Side-chain swaps in a minibinder against tRNA_anti-like

The target is the tRNA_anti-like protein from a Flavobacteriales bacterium.

Target sequence: MKRIIFILVLAGGLLGGWYAWSEYNRRPEGASDAAVAHALSATELIAAFEADEQGALNRFSDGVLQVNGELIEVEDQGEKVNLHLTGEGPMSRVTCEFDAASAPTVEPGEQLTIKGFCAGFTGFDVILQRCALAE

Starting binder sequence: SIEELLEKFKDPNGASKDPKKDVKAFLSGARGVLRELKKVLKSKKLSKEEKLENVLKLINVLRGMAFRYQDNPKIMKMLKKLTRKVKKLIAQN

The two are predicted to dock like this:
């Protein structure tokens, strides 16, 4: 019994250390330092969801997206700020949700590249959350 | 009116803590969006540019609803159905 307890404590310590090191190197806070799983334009992202919403959800839901596009609107919603990137037409956007504390100072008309996690599709807009500007 | 709908759903923190009140408010807004959309699409007085502007305002009402009720799965399902109907009506015109 005492030898088994010692082994479990040692194994727990090693696994805990490996897990903490892996989390530190693999899961940064927010999207700013995360490895990009998919990189595409706002127009391409919207088109993917319009063609096959479930397929796009399956493809884009397990990693950070890097999305480039023209900023058309900054929407201040208090604790959150939404940066809206245009698609090809006037009806659909990629909505990039930032925490207000980390929201960049940007102007409509700028070309931006934004990292974020895909949260879904409303029928008009693709929603990204926990966004950050890409460097 | 479109302006009343925009103002009603502008605040992302305007959802109540009572899911039944939120469903009632959503359904009232959804009927309003459909009513105003049909008026805009059938108007003989509005130019094509004015119709587009008003349609985009109504799409902004839908965006406000999505953000306000994002944590309510029942409302989000209804909003997806509403959005599909709005897209169909726009495509028919």

All structures and binding outcomes described here are computed predictions, not measurements.

1. The starting binder is the first template, and it receives R63→M + F67→N + V86→A + K87→R. In helix 3, R63 forms a salt bridge with target D125, hydrogen bonds to the target M91 backbone and lies against target R93, while F67 touches target Q77. In helix 4, V86 and K87 meet target F124, and K87 also hydrogen bonds to the target G123 backbone. The combination is predicted to be severely damaging. No reliable bound arrangement emerges. Losing the polar contacts of R63 is a plausible cause, but the swaps cannot be judged separately.

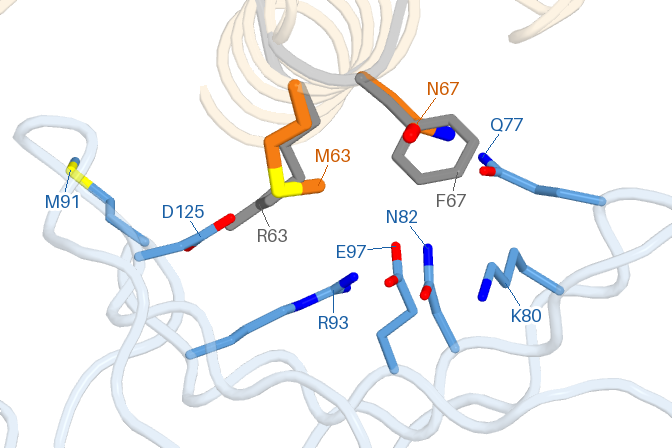
R63→M + F67→N laid onto the template's pose near target Q77, M91, R93 and D125, with old side chains gray, new ones orange and target residues blue. Throughout, dashed lines are the polar contacts of just the one model drawn; the discussion ignores those that don't recur across predictions.

2. This trial combines L52→I + F67→Q + Q70→T + I90→M. Binder L52 grazes target M91, I90 grazes target M91 and F124, F67 rests on target Q77, and loop residue Q70 has no stable partner. The set is predicted to be tolerated, and the template is kept. Q67 hydrogen bonds to target E75 and Q77, and M90 settles against target M91, while I52 and T70 make no lasting contact. The new interactions may simply offset the loss of the aromatic ring.

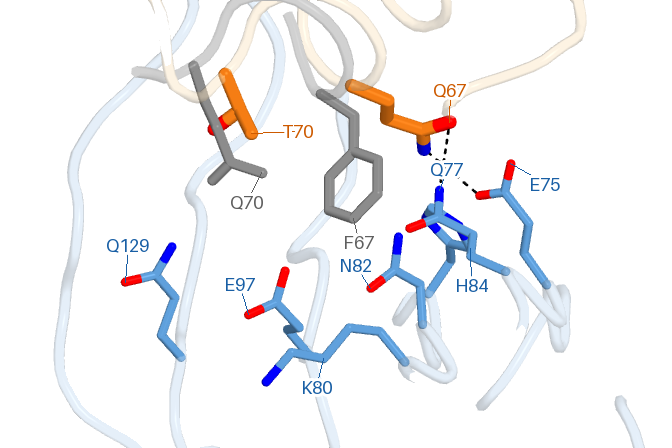
F67→Q + Q70→T, with target E75, Q77, N82 and E97.

3. K77→R changes a binder residue in helix 4 that has no consistent contact with the target. The prediction is that the swap is tolerated, and it is not carried forward. Arginine finds no steady partner either, and keeping the same charge at an unengaged position probably changes little.

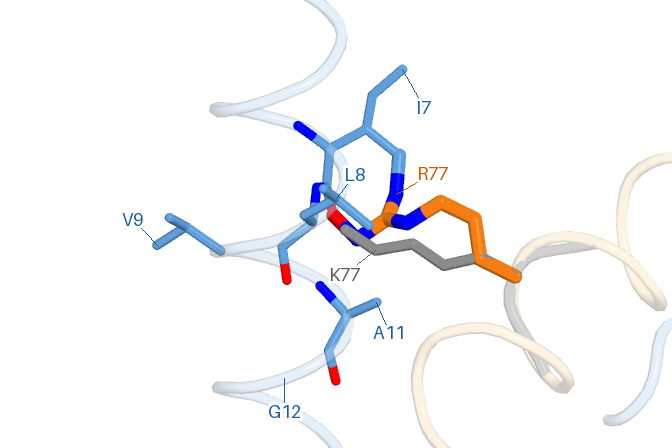
K77→R, with the old binder laid onto the new pose near target I7, L8 and V9.

4. L27→K replaces a leucine in binder helix 2 that does not engage the target. It is predicted to be tolerated, leaving the template as it is. The lysine also lies away from the target, which likely explains why the added charge has so little effect.

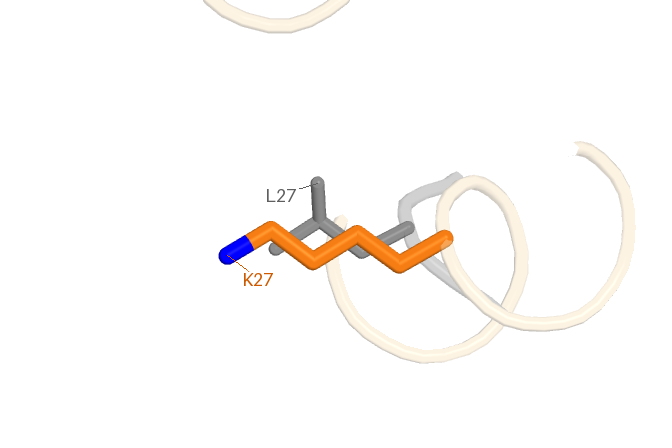
L27→K, with no target residue near enough to be drawn.

5. R63→L puts a branched hydrocarbon in place of the binder arginine that contacts target M91, R93 and D125. The predicted effect is highly damaging. The binder can no longer be placed on the target with confidence. Leucine can form neither the salt bridge nor the side-chain hydrogen bond, which suggests that hydrophobic packing alone is insufficient here.

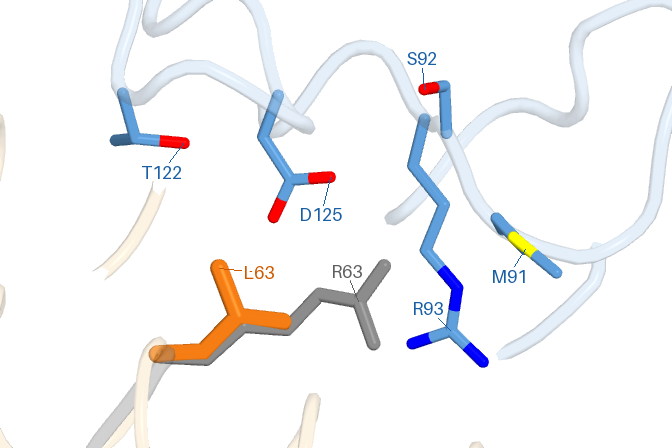
R63→L laid onto the template's pose, beside target M91, R93 and D125.

6. A66→Y enlarges a small residue in binder helix 3 that has no stable target contact. The swap is predicted to be strongly advantageous, and this design becomes the template. Y66 packs against target T122 and I127, and binder K80 gains a hydrogen bond to the target F121 backbone. The ring probably covers a partly hydrophobic patch that alanine is too short to reach, extending the interface one helical turn from R63.

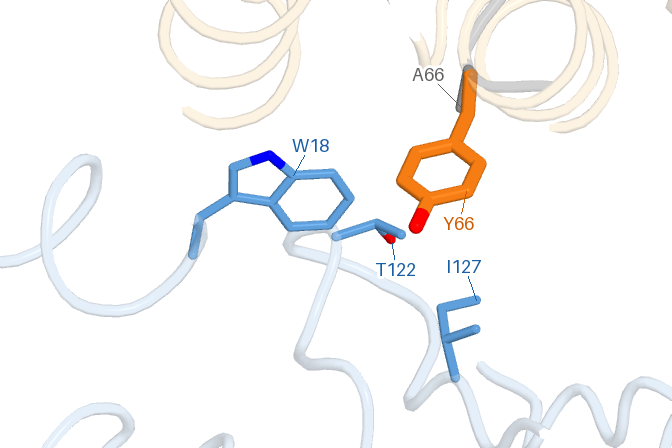
A66→Y, with the old binder laid onto the new pose near target W18, T122 and I127.

7. The Y66 template receives L56→M + R63→N + T83→S + K87→Y. L56 lies on target P90 and M91, and R63 contacts target M91, R93 and D125. T83 and K87 both meet target G123 and F124, with K87 also forming a salt bridge to target E50. Together the swaps are predicted to be severely damaging. The binder shifts: M56 touches target M91 and R93, N63 hydrogen bonds to target D125, S83 bonds to the target T122 backbone, and Y87 rests on target F124. Other contacts appear, but binder P12 and F67 leave target Q77, and binder I59 leaves target M91. The new hydrogen bonds apparently do not make up for the lost salt bridges and packing, though no single swap can be blamed.

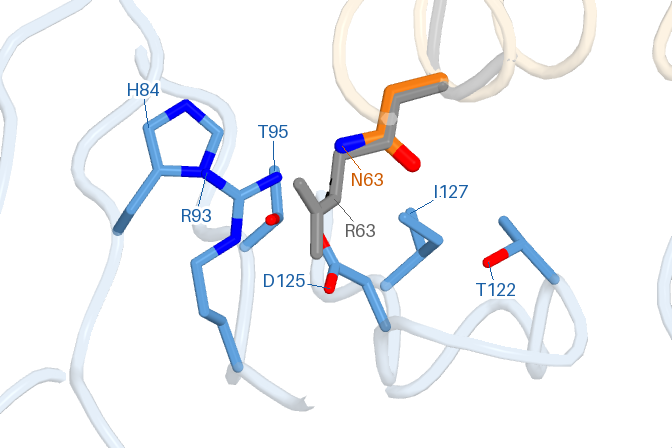
R63→N, with the old binder laid onto the new pose near target R93, T95 and D125.

8. In V23→L + A25→E + K38→R + T83→V, the first three positions lie in binder helix 2 without steady target contacts, while T83 sits against target G123 and F124. A strongly damaging effect is predicted. The helix 2 residues remain unengaged, and V83 keeps the same neighbors. However, binder P12 and F67 lose target Q77, and binder Y66 loses target I127. As the only interface swap, T83→V is the natural suspect, but the others could act through the binder's fold.

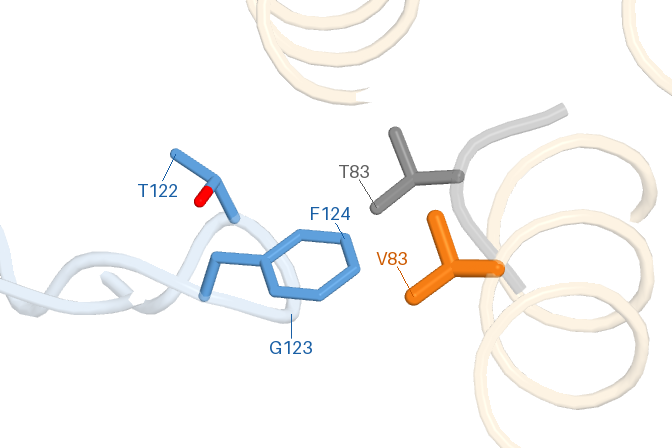
T83→V, with target T122, G123 and F124.

9. This trial makes A25→I + E49→K + Q70→R + K80→R. Binder A25 and E49 have no stable target partners, Q70 only brushes target E97, and K80 pairs with target E53 while hydrogen bonding to the target F121 backbone. The set is predicted to be advantageous, and all four swaps enter the template. R70 forms a salt bridge with target E97. R80 keeps the bridge to target E53 and trades the backbone bond for packing against target T122, while I25 and K49 stay unengaged. The new charge pair at R70 is a likely contributor, although it is not tested alone.

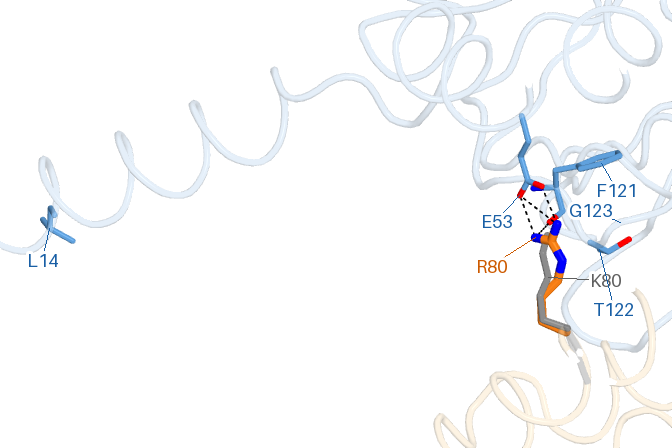
K80→R, with target E53, F121 and T122.

10. L56→M + I59→L + R80→N + K87→M is applied to the updated template. L56 covers target P90 and M91, and I59 covers target M91 and F124. R80 and K87 form salt bridges with target E53 and E50, respectively. The variant is predicted to be heavily damaging to binding. It yields no dependable model of the complex, so new contacts cannot be assigned. Removing both positive charges may release helix 4, and reshaping the hydrophobic pair may also spoil the fit around target M91.

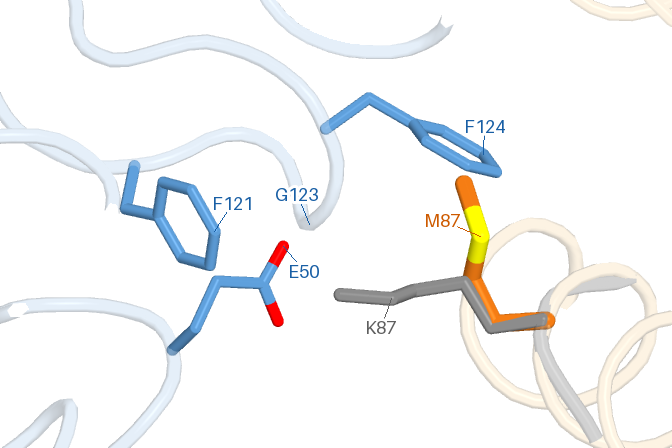
K87→M laid onto the template's pose, beside target E50, G123 and F124.

11. R63→S places a small polar side chain where the binder arginine reaches target D125 and the target M91 backbone. It is predicted to be very damaging. S63 hydrogen bonds to target D125, but the salt bridge and backbone bond are gone. Despite some new contacts elsewhere, binder P12, L56 and I59 lose target Q77, P90 and M91, respectively. A short, neutral donor seems unable to hold helix 3 as arginine does.

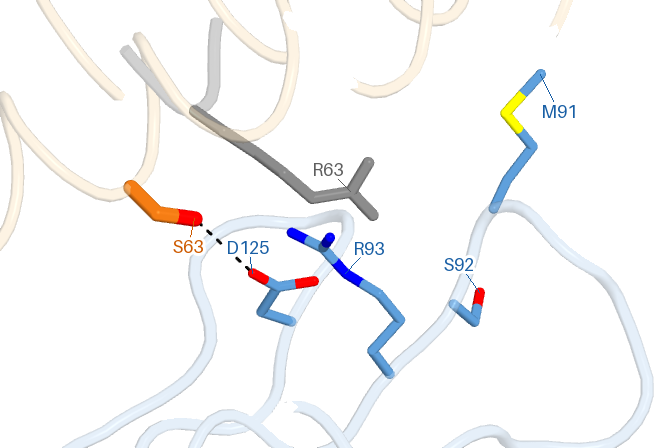
R63→S, with target M91, S92, R93 and D125.

12. T83→V is now made alone, exchanging a hydroxyl for a methyl group where the binder meets target G123 and F124. The swap is predicted to be strongly damaging, so it could be enough to explain trial 8. V83 retains both neighbors, yet binder R80 loses target T122, binder K87 loses its bridge to target E50, and binder F67 trades target N82 for T95. Because the two side chains are similar in shape, the hydroxyl probably matters. The local contacts do not show why, as T83 has no steady hydrogen bond to the target in the template.

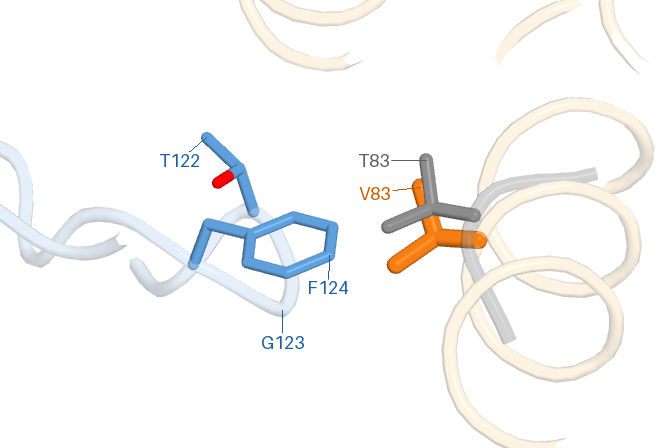
T83→V beside target T122, G123 and F124.

13. R63→W introduces a bulky aromatic group at the binder position facing target M91, R93 and D125. The predicted result is severely damaging, and no trustworthy pose is found. Tryptophan is large and can donate a hydrogen bond, but it likely lacks the charge and flexibility needed to engage target D125 and the M91 backbone together.

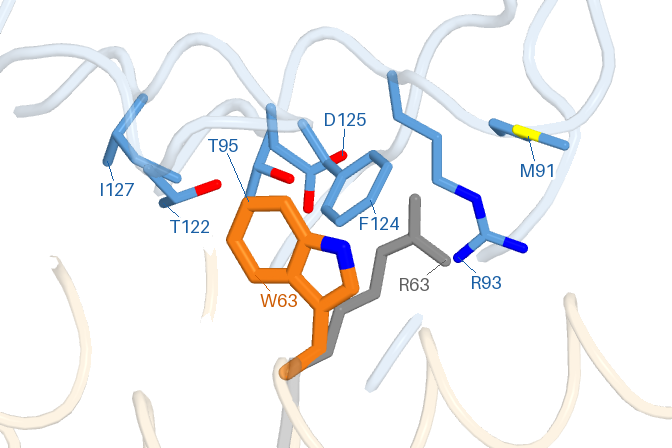
R63→W laid onto the template's pose, among target M91, R93, F124 and D125.

14. Y66→Q replaces the binder ring lying on target T122 and I127 with a flexible amide. This swap is predicted to be damaging, though less so than those at position 63. Q66 still touches target T122 but not I127, and binder R70 loses its salt bridge with target E97. Considered alongside the original alanine, this suggests that the position benefits from a side chain broad enough to cover both target residues.

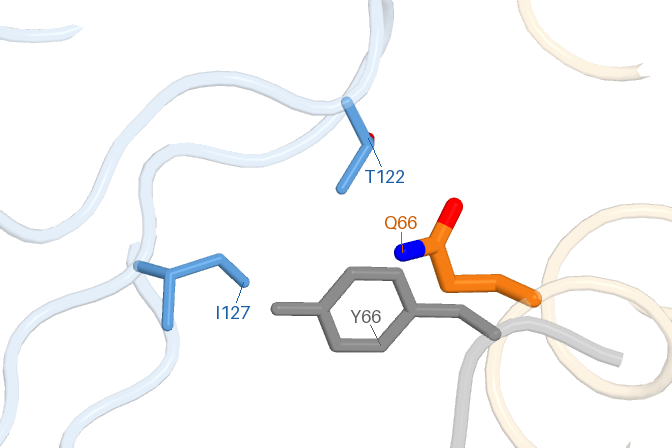
Y66→Q, with target T122 and I127.

15. R63→D reverses the charge of a binder residue that pairs with target D125 but also lies close to the positive target R93. The reversal is predicted to be highly damaging. In a shifted pose, D63 forms a salt bridge with target R93 and a hydrogen bond with target T95, but sits beside the negative target D125. Binder L56 and I59 lose target P90 and M91, respectively, as binder L52 and V55 move onto M91. Pairing with target R93 appears to be a poor substitute for the contacts arginine makes.

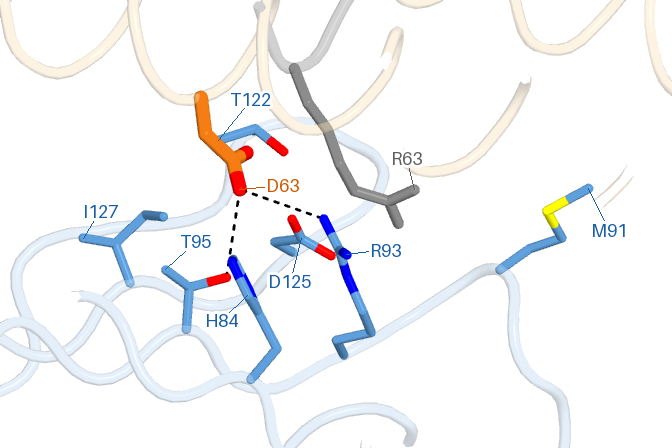
R63→D, with target M91, R93, T95 and D125.

16. I59→A shortens a residue in binder helix 3 that packs against target M91 and F124. A strongly damaging outcome is predicted. A59 only skims target M91. Binder V55 gains contact with that methionine, but binder I90 loses it, and binder R63 no longer bonds to its backbone. The bulk of isoleucine probably both fills this hydrophobic site and keeps neighboring contacts aligned.

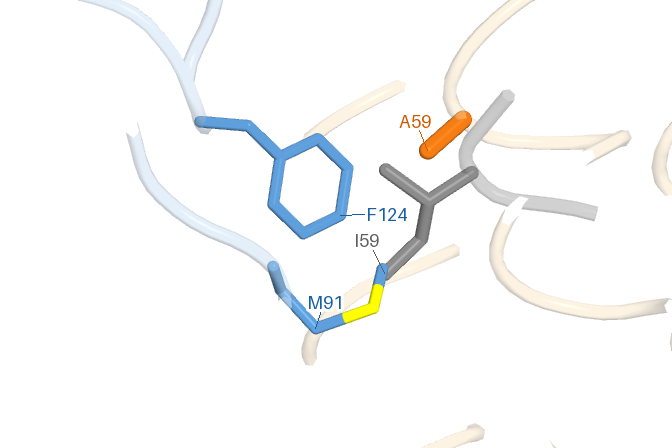
I59→A, with target M91 and F124.

The best design is the template from trial 9, carrying A25→I + E49→K + A66→Y + Q70→R + K80→R. Relative to the start, these swaps together are predicted to be strongly advantageous, and the interface is modelled with confidence.

Final binder sequence: SIEELLEKFKDPNGASKDPKKDVKIFLSGARGVLRELKKVLKSKKLSKKEKLENVLKLINVLRGMYFRYRDNPKIMKMLRKLTRKVKKLIAQN

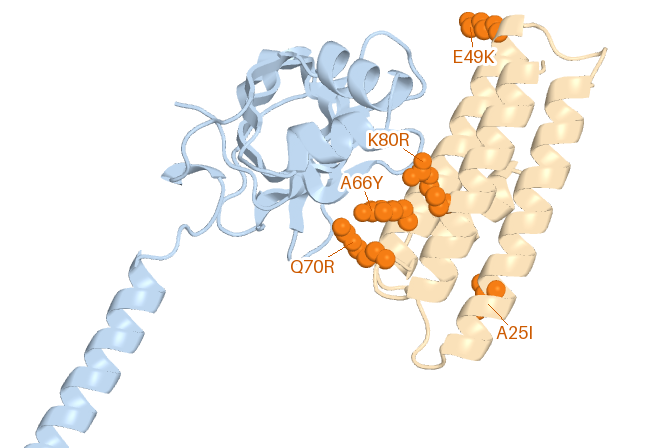
The whole final complex, with the target pale blue, the binder pale orange and side chains that differ from the start as orange spheres.

Against this target, the predictions favor a hydrophobic center supported by specific polar contacts. Binder L56, I59, L62, V86 and I90 cover the patch formed by target P90, M91 and F124, with position 59 needing more bulk than alanine offers. Binder position 63 calls for arginine, which reaches both target D125 and the M91 backbone. Tyrosine at binder position 66, over target T122 and I127, gives the clearest gain from a single swap, and threonine is preferred to valine at 83, beside target G123 and F124.

The favored design also sets positive side chains at binder positions 70, 80 and 87 against target E97, E53 and E50, although the evidence for these comes from combined swaps. Binder positions 27 and 77 accept the swaps tried, and 67 accepts glutamine within a larger set. The predictions argue against replacing binder R63, truncating I59, removing the ring of Y66 or the hydroxyl of T83 and, less certainly, neutralizing positions 80 and 87.